The target is an HTH cro/C1-type domain-containing protein.

Target sequence: MPIVVDIDVMLARRKMSVGELAERVGITPANLAVLKNGRAKAVRFTTLAALCEVLGCQPGDLLRWEPDERGAEARPGGPAAAEEAVEA

Starting binder: SNDAEMALLILEDLVKNEDPEYNSPEMIEDIREGVGKASKEELRKMRETAKKIKNPELRERLQRIIDAAQ

Modelled complex:
């Protein structure tokens, strides 16, 4: 269901902590966690660009669509969440 | 783990913030994710940090999440 920002591989490759990533990108740990766990309703292109710059990669290296959530009966992010517009 | 480290950082931010908009369902679930992947040492740190959260409802809710992961 969600789009996830898969940063773990790139963090390992760069030997970078999640705290350092959040600081260098200029976002809070809470916002980074929402992106990483597929709970974000939107992401700014400027944030995505900063992630790519800091991690040395392309957006396609980070973004993944995961249609199966495991424990999948949950529909909390279903059609109702989809009406949340791209905020920023 | 990265998830546990993020959860600890979120908890630390909650201690610093007096009345944050950080009480969202998404934030709670991200903390739960990190708690579920935390080592015993990481859980100990999370428990110590959560005690310092000033909002009592949020503090107690998060303490229950951390305690349930044992």
């Amino acid at each position: 269901m969600p789009i996830v920002v898969d940063i773990d591989v790139m963090l390992a490759r760069r030997k970078m902590s999640v705290g350092e990533l959040a600081e260098r990108v200029g976002i809070t740990p809470a916002n980074l966690a929402v992106l990483k766990n597929g709970r974000a309703k939107a992401v700014r292109f400027t944030t995505l660009a900063a992630l790519c710059e800091v991690l040395g990669c392309q957006p396609g290296d980070l973004l993944r669509w995961e249609p199966d959530e495991r424990g999948a009966e949950a529909r909390p992010g279903g059609p109702a969440a989809a009406e949340e517009a791209v905020e920023a | 783990s990265n998830d546990a480290e993020m959860a600890l950082l979120i908890l630390e931010d909650l201690v610093k913030n007096e009345d944050p908009e950080y009480n969202s369902p998404e934030m709670i679930e991200d903390i739960r994710e990190g708690v579920g992947k935390a080592s015993k040492e990481e859980l100990r740190k999370m428990r110590e940090t959560a005690k310092k959260i000033k909002n009592p409802e949020l503090r107690e809710r998060l303490q229950r999440i951390i305690d349930a992961a044992q």

Every structure and binding outcome here is a prediction from computer models of the complex, not a measurement.

## Mutant 1: E18D

In a word, the predicted effect of E18D is neutral. This binder loop position makes no lasting contact with the target as either glutamate or aspartate, which probably explains why shortening it matters little. The starting design remains the parent.

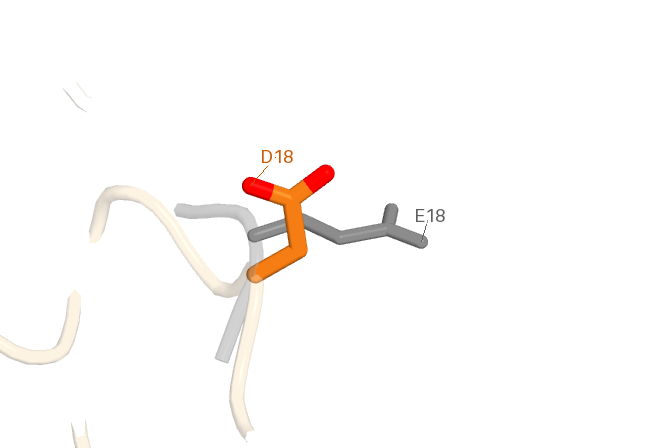
E18D has no target residue close enough to draw; close-ups show old side chains in gray, new ones in orange and target residues in blue. Here and below, any dashes link polar atoms that lie close in one sampled model; the text counts only contacts that most of the models share.

## Mutant 2: D3E, E5F, I10V, D30G

Introducing D3E, E5F, I10V and D30G lowers predicted affinity. In the parent's first helix, D3 forms a salt bridge with target K36, E5 rests on target V18, and I10 covers target P29 and A30. In the second helix, D30 hydrogen-bonds to target N37 and the V34 backbone and pairs with R39. The mutant has no reliable pose, and no single mutation can be blamed.

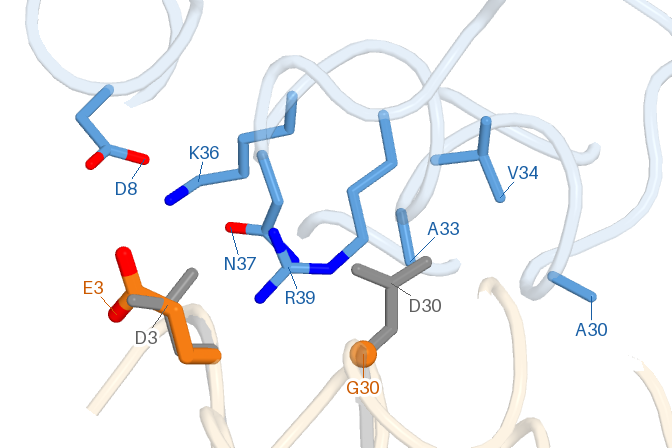
D30G and D3E, overlaid on the parent's pose, near target V34, K36, N37 and R39.

## Mutant 3: E29W

As for E29W, the binder is predicted to bind worse. The parent's E29, in the second helix, lies against target R39. Trading its negative charge for a bulky ring may cost some attraction to that arginine, though the mutant's placement is uncertain.

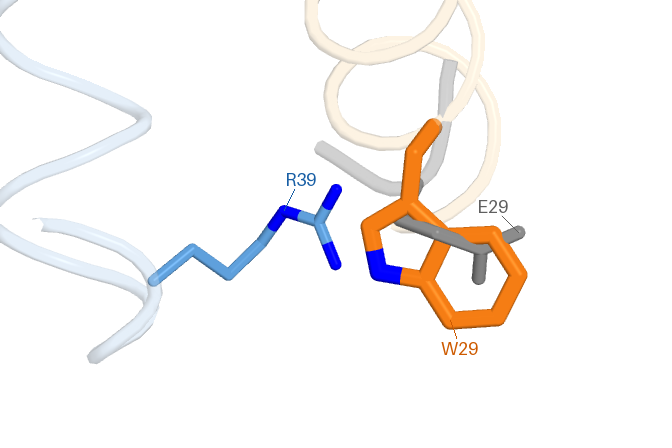
E29W beside target R39.

## Mutant 4: I10F

The I10F mutant is expected to engage the target less strongly than the parent. Binder I10 sits against the small nonpolar side chains of target P29 and A30. Phenylalanine is also hydrophobic, so shape is the likelier problem, but no dependable pose confirms this.

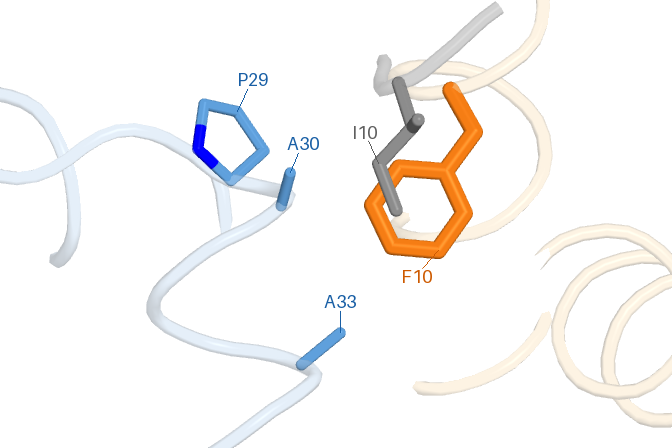
I10F with target P29, A30 and A33.

## Mutant 5: E5L

Under E5L, the modelled interface becomes weaker. Binder E5 leans on target V18, a hydrophobic neighbor that might seem to suit leucine. Yet the mutant cannot be placed with confidence, and the parent's contacts don't explain the loss.

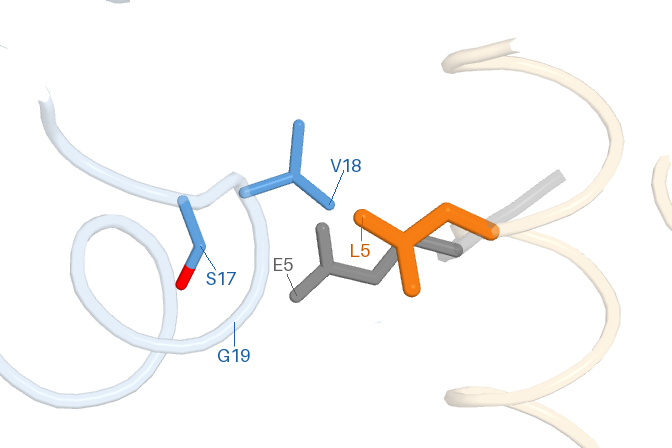
E5L near target S17, V18 and G19.

## Mutant 6: N2H, Y22H, E29W, D30W

One word for the prediction on N2H, Y22H, E29W and D30W together is worse. In the parent, N2 hydrogen-bonds to target D8, and the loop residue Y22 touches target A30. The tryptophans replace neighboring acids beside target R39. With the pose unresolved, the effects cannot be separated, although E29W is unfavorable even alone.

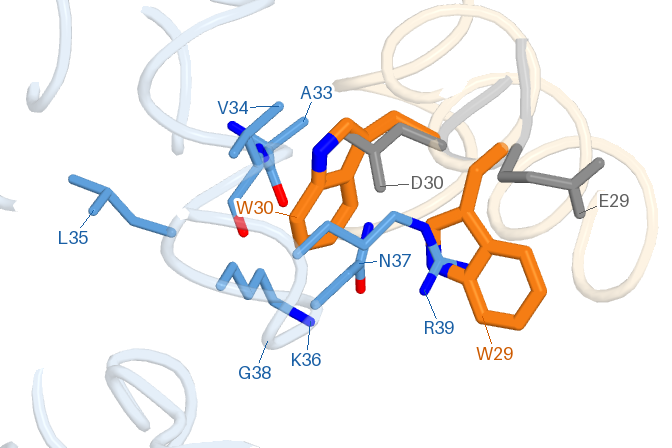
D30W and E29W, superimposed on the parent's pose, near target V34, N37 and R39.

## Mutant 7: E33S

Introducing E33S leaves predicted affinity about where it was. Serine gives up the salt bridge from the binder's second helix to target R39, suggesting that this pairing is dispensable. Other contacts shuffle: binder I10 leaves target P29 and A30, while binder D13 and M27, respectively, take them up. The parent stays.

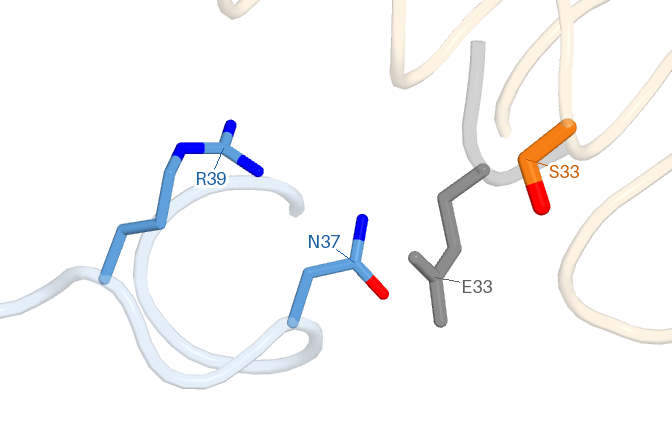
E33S with target N37 and R39.

## Mutant 8: M6N, L9V, I10M, E26L

With M6N, L9V, I10M and E26L, predicted binding ends up far worse. The parent's M6 nestles against target V18, L32, A33 and K36, its L9 meets target P29, and its E26 lies along target R39. A polar asparagine in that largely hydrophobic patch is a plausible culprit, but the mutations come together and yield no trustworthy pose.

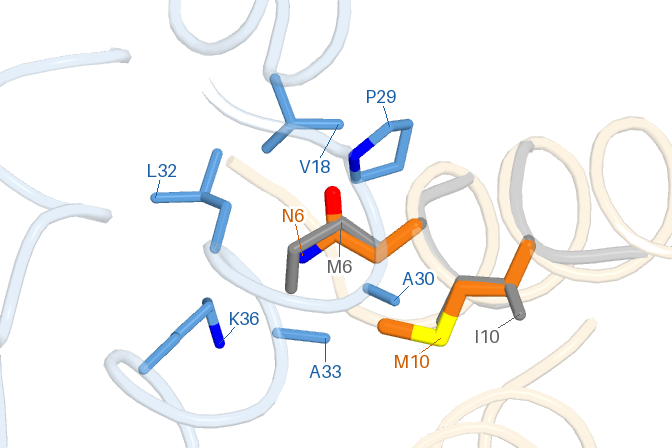
M6N and I10M, laid onto the parent's pose, with target V18, P29, A30, L32 and A33.

## Mutant 9: D30R

The D30R mutant is predicted to hold the target less strongly than the parent. Binder D30 fits against target A33, V34 and N37 and pairs with R39. Arginine brings a much longer side chain and a charge that could repel R39. Either might hurt, but the new pose is too uncertain to tell.

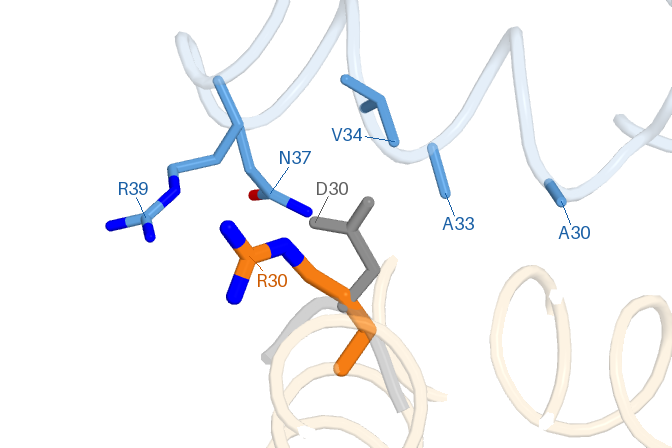
D30R among target A33, V34, N37 and R39.

## Mutant 10: D13I, E29D

Under D13I and E29D, the computed interface weakens. Binder D13, in the first helix, only grazes target P29, while binder E29 rests on target R39. Adding a hydrophobic group at one and shortening the acid at the other gives no convincing pose, and the cause remains open.

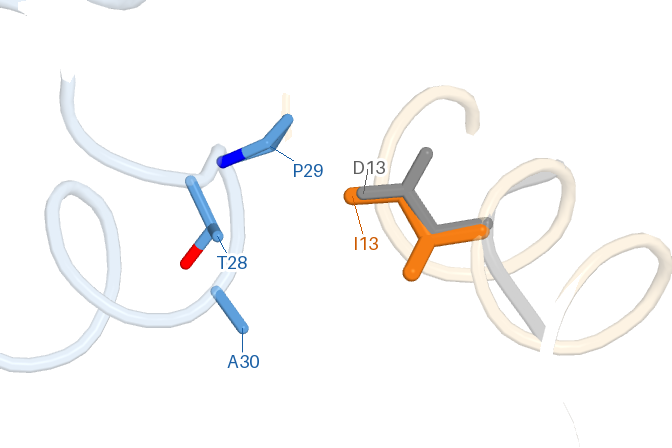
D13I, overlaid on the parent's pose, near target T28, P29 and A30.

## Mutant 11: N2G, E5K

The short verdict on N2G with E5K is far worse predicted binding. Glycine removes the side chain that bonds to target D8 and touches V18, and it tends to loosen helices. Lysine reverses a charge beside target V18. Either could contribute, and the mutant's position on the target is unclear.

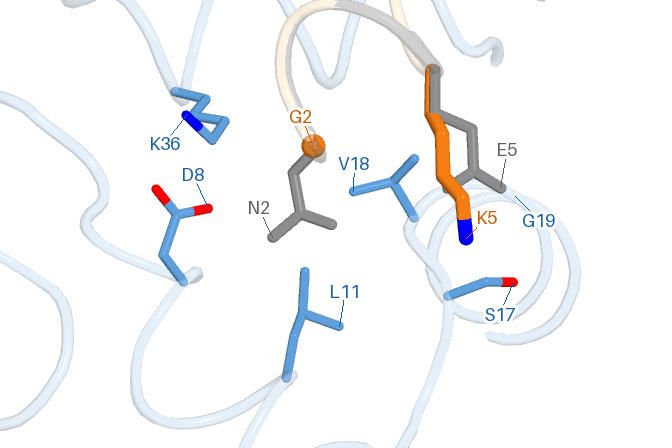
N2G and E5K, placed on the parent's pose, near target D8 and V18.

## Mutant 12: M6L

Introducing M6L raises predicted affinity by a large margin. Leucine keeps methionine's contacts with target V18, L32 and A33, gives up K36 and reaches P29. Its compact, branched shape probably fits this hydrophobic patch better than a long, flexible chain. Elsewhere, binder D30 settles against target R39 and binder Y22 leaves target A30. This mutant becomes the parent.

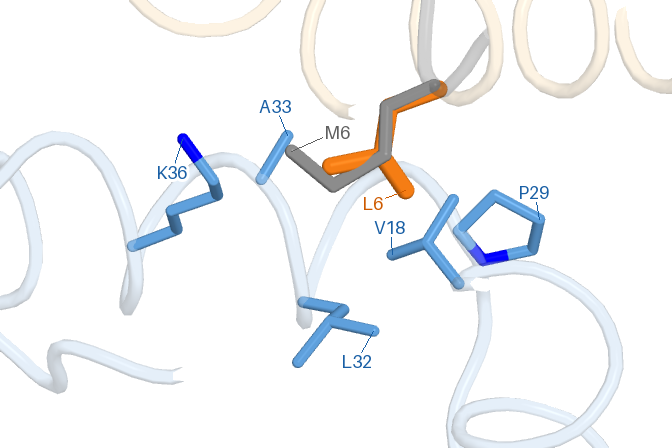
M6L with target V18, P29, L32, A33 and K36.

## Mutant 13: E26W

As for E26W, the binder ends up with worse predicted binding. Glutamate in the second helix lies against target R39, whereas tryptophan only skims V34 and R39. Binder D30 also loses its packing against that arginine. In this setting, the ring seems to find little surface to repay the lost contacts.

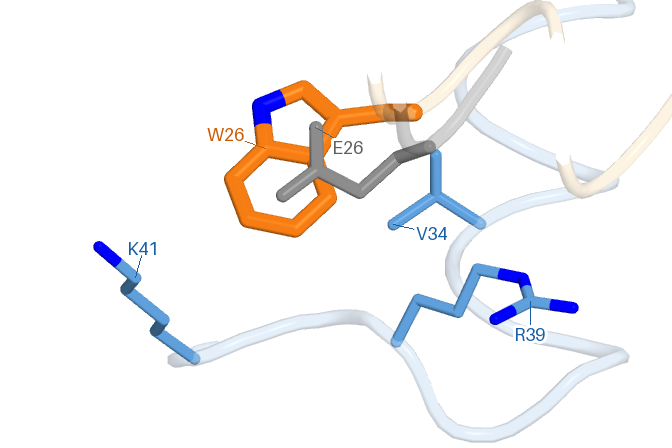
E26W near target V34, R39 and K41.

## Mutant 14: N2D, L9I, I10V, E33Q

The mutant carrying N2D, L9I, I10V and E33Q is expected to engage the target far less strongly than the parent. N2D puts an acid beside acidic target D8, while L9I and I10V reshape the packing around target P29. Binder E33 by now only brushes target N37 and R39. Repulsion and poorer fit are both possible, but no credible pose emerges to distinguish them.

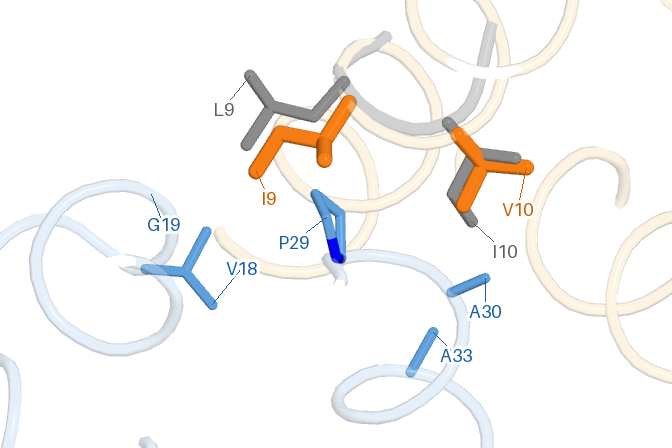
L9I and I10V, superimposed on the parent's pose, near target P29 and A30.

## Mutant 15: E5V, D30A

Under E5V and D30A, the predicted interface grows stronger. Valine keeps the contact with target V18 using a small nonpolar side chain. Alanine retains only target A33, shedding aspartate's hydrogen bonds and salt bridge, while binder E26 gains target V34.

Polar groups must give up water to enter an interface, so aspartate's bonds may have been worth less than they looked. Neither mutation is tested alone, and both pass into the new parent.

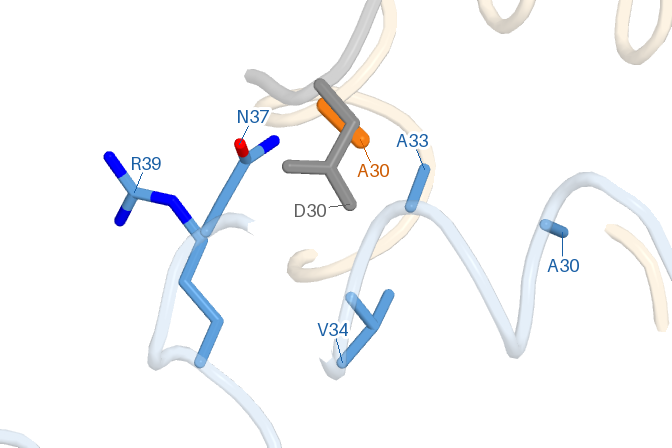
D30A with target A33, V34, N37 and R39.

## Mutant 16: E26W

Summed up briefly, E26W on this parent is predicted to be far worse. Binder E26 now rests on both target V34 and R39, and with D30 gone, its charge may matter more. That is speculative, since the tryptophan mutant has no well-defined pose.

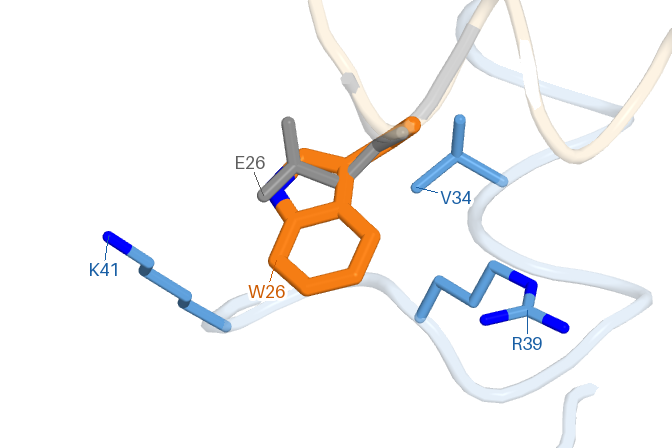
E26W, laid onto the parent's pose, beside target V34, R39 and K41.

## Mutant 17: D13E, E33R

Introducing D13E and E33R sharply lowers predicted affinity. The binder's new arginine packs against target N37 and hydrogen-bonds to it. However, position 13 loses its contact with target P29, which the parent makes, and binder A30 leaves target A33. The lost packing, or a positive charge near target R39, may outweigh the new bond.

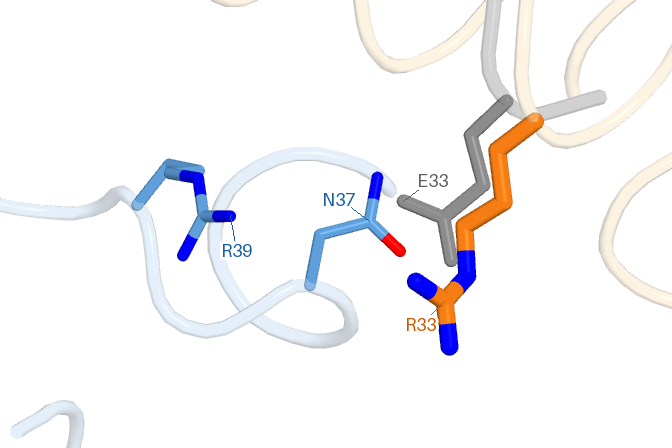
E33R with target N37 and R39.

## Mutant 18: I10L, Y22H

With I10L and Y22H, the binder is predicted to bind far worse. Leucine still reaches target P29 and A30, but histidine drops the contact that the parent's Y22 makes with target T28. Binder L6 also slips off target L32, and binder D13 off target P29. The pair appears to disturb packing along the first helix.

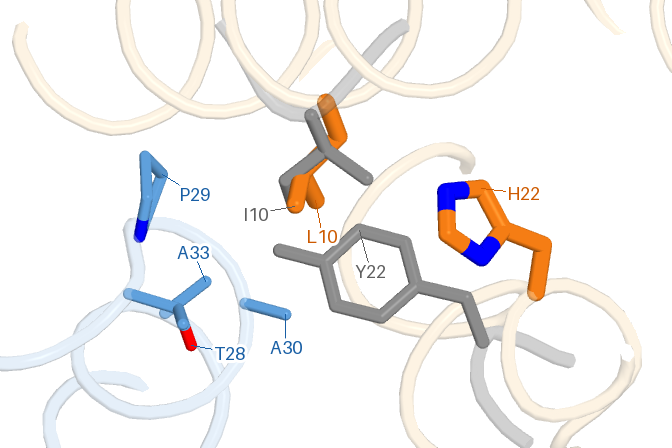
I10L and Y22H near target T28, P29, A30 and A33.

## Mutant 19: N17S, E26W, M27V, E33V

The mutant with N17S, E26W, M27V and E33V is predicted to engage the target more strongly than the parent. Binder W26 lies against target R39 and reaches G77 and A82, near the end of the target chain. Binder V27 packs against target A30, which methionine only grazed, and binder E29 forms a salt bridge with target R39.

In the binder's loop, position 17 stays clear of the target, and position 33 still only brushes target N37. Binder D13 and A30 lose their contacts with target P29 and A33, respectively. E26W hurts on both occasions it is tried alone, so its companions may help the ring find a seat, but no mutation can take sole credit. All are kept.

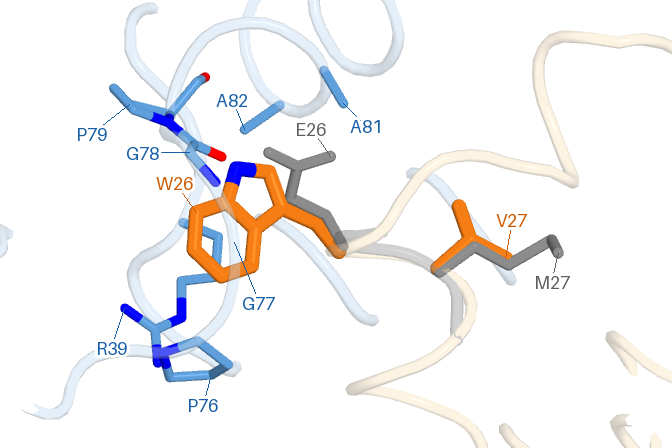
E26W and M27V, with the old binder laid onto the new pose, near target R39, G77 and A82.

## The resulting design

Mutant 19 is the best overall. It carries E5V, M6L, N17S, E26W, M27V, D30A and E33V, has a confidently modelled interface, and is predicted to bind far better than the start.

Final binder: SNDAVLALLILEDLVKSEDPEYNSPWVIEAIRVGVGKASKEELRKMRETAKKIKNPELRERLQRIIDAAQ

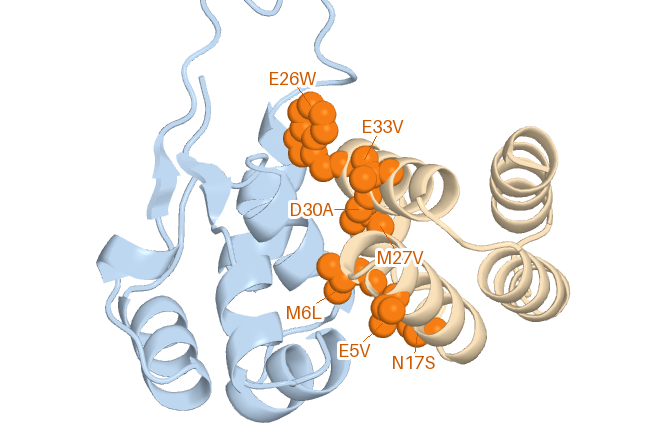
The final complex, with the target in pale blue, the binder in pale orange and side chains that differ from the start as orange spheres.

## What this target wants

The predictions favor compact hydrophobic side chains on the binder's first helix, facing target V18, P29, A30, L32 and A33. Leucine at position 6 has the clearest support, flanked by V5, L9 and I10. More bulk is no sure gain, since E5L and I10F each hurt, and every mutant that replaces I10 fares worse. The best design also retains N2 and D3 as polar partners for target D8 and K36.

On the second helix, the models favor keeping the acidic E29 beside target R39. Alanine at binder position 30, valine at 27 and tryptophan at 26 are supported only in the combinations tested, and the acid at 33 appears dispensable. The predictions argue against arginine at 30, tryptophan at 29, and adding tryptophan at 26 on its own.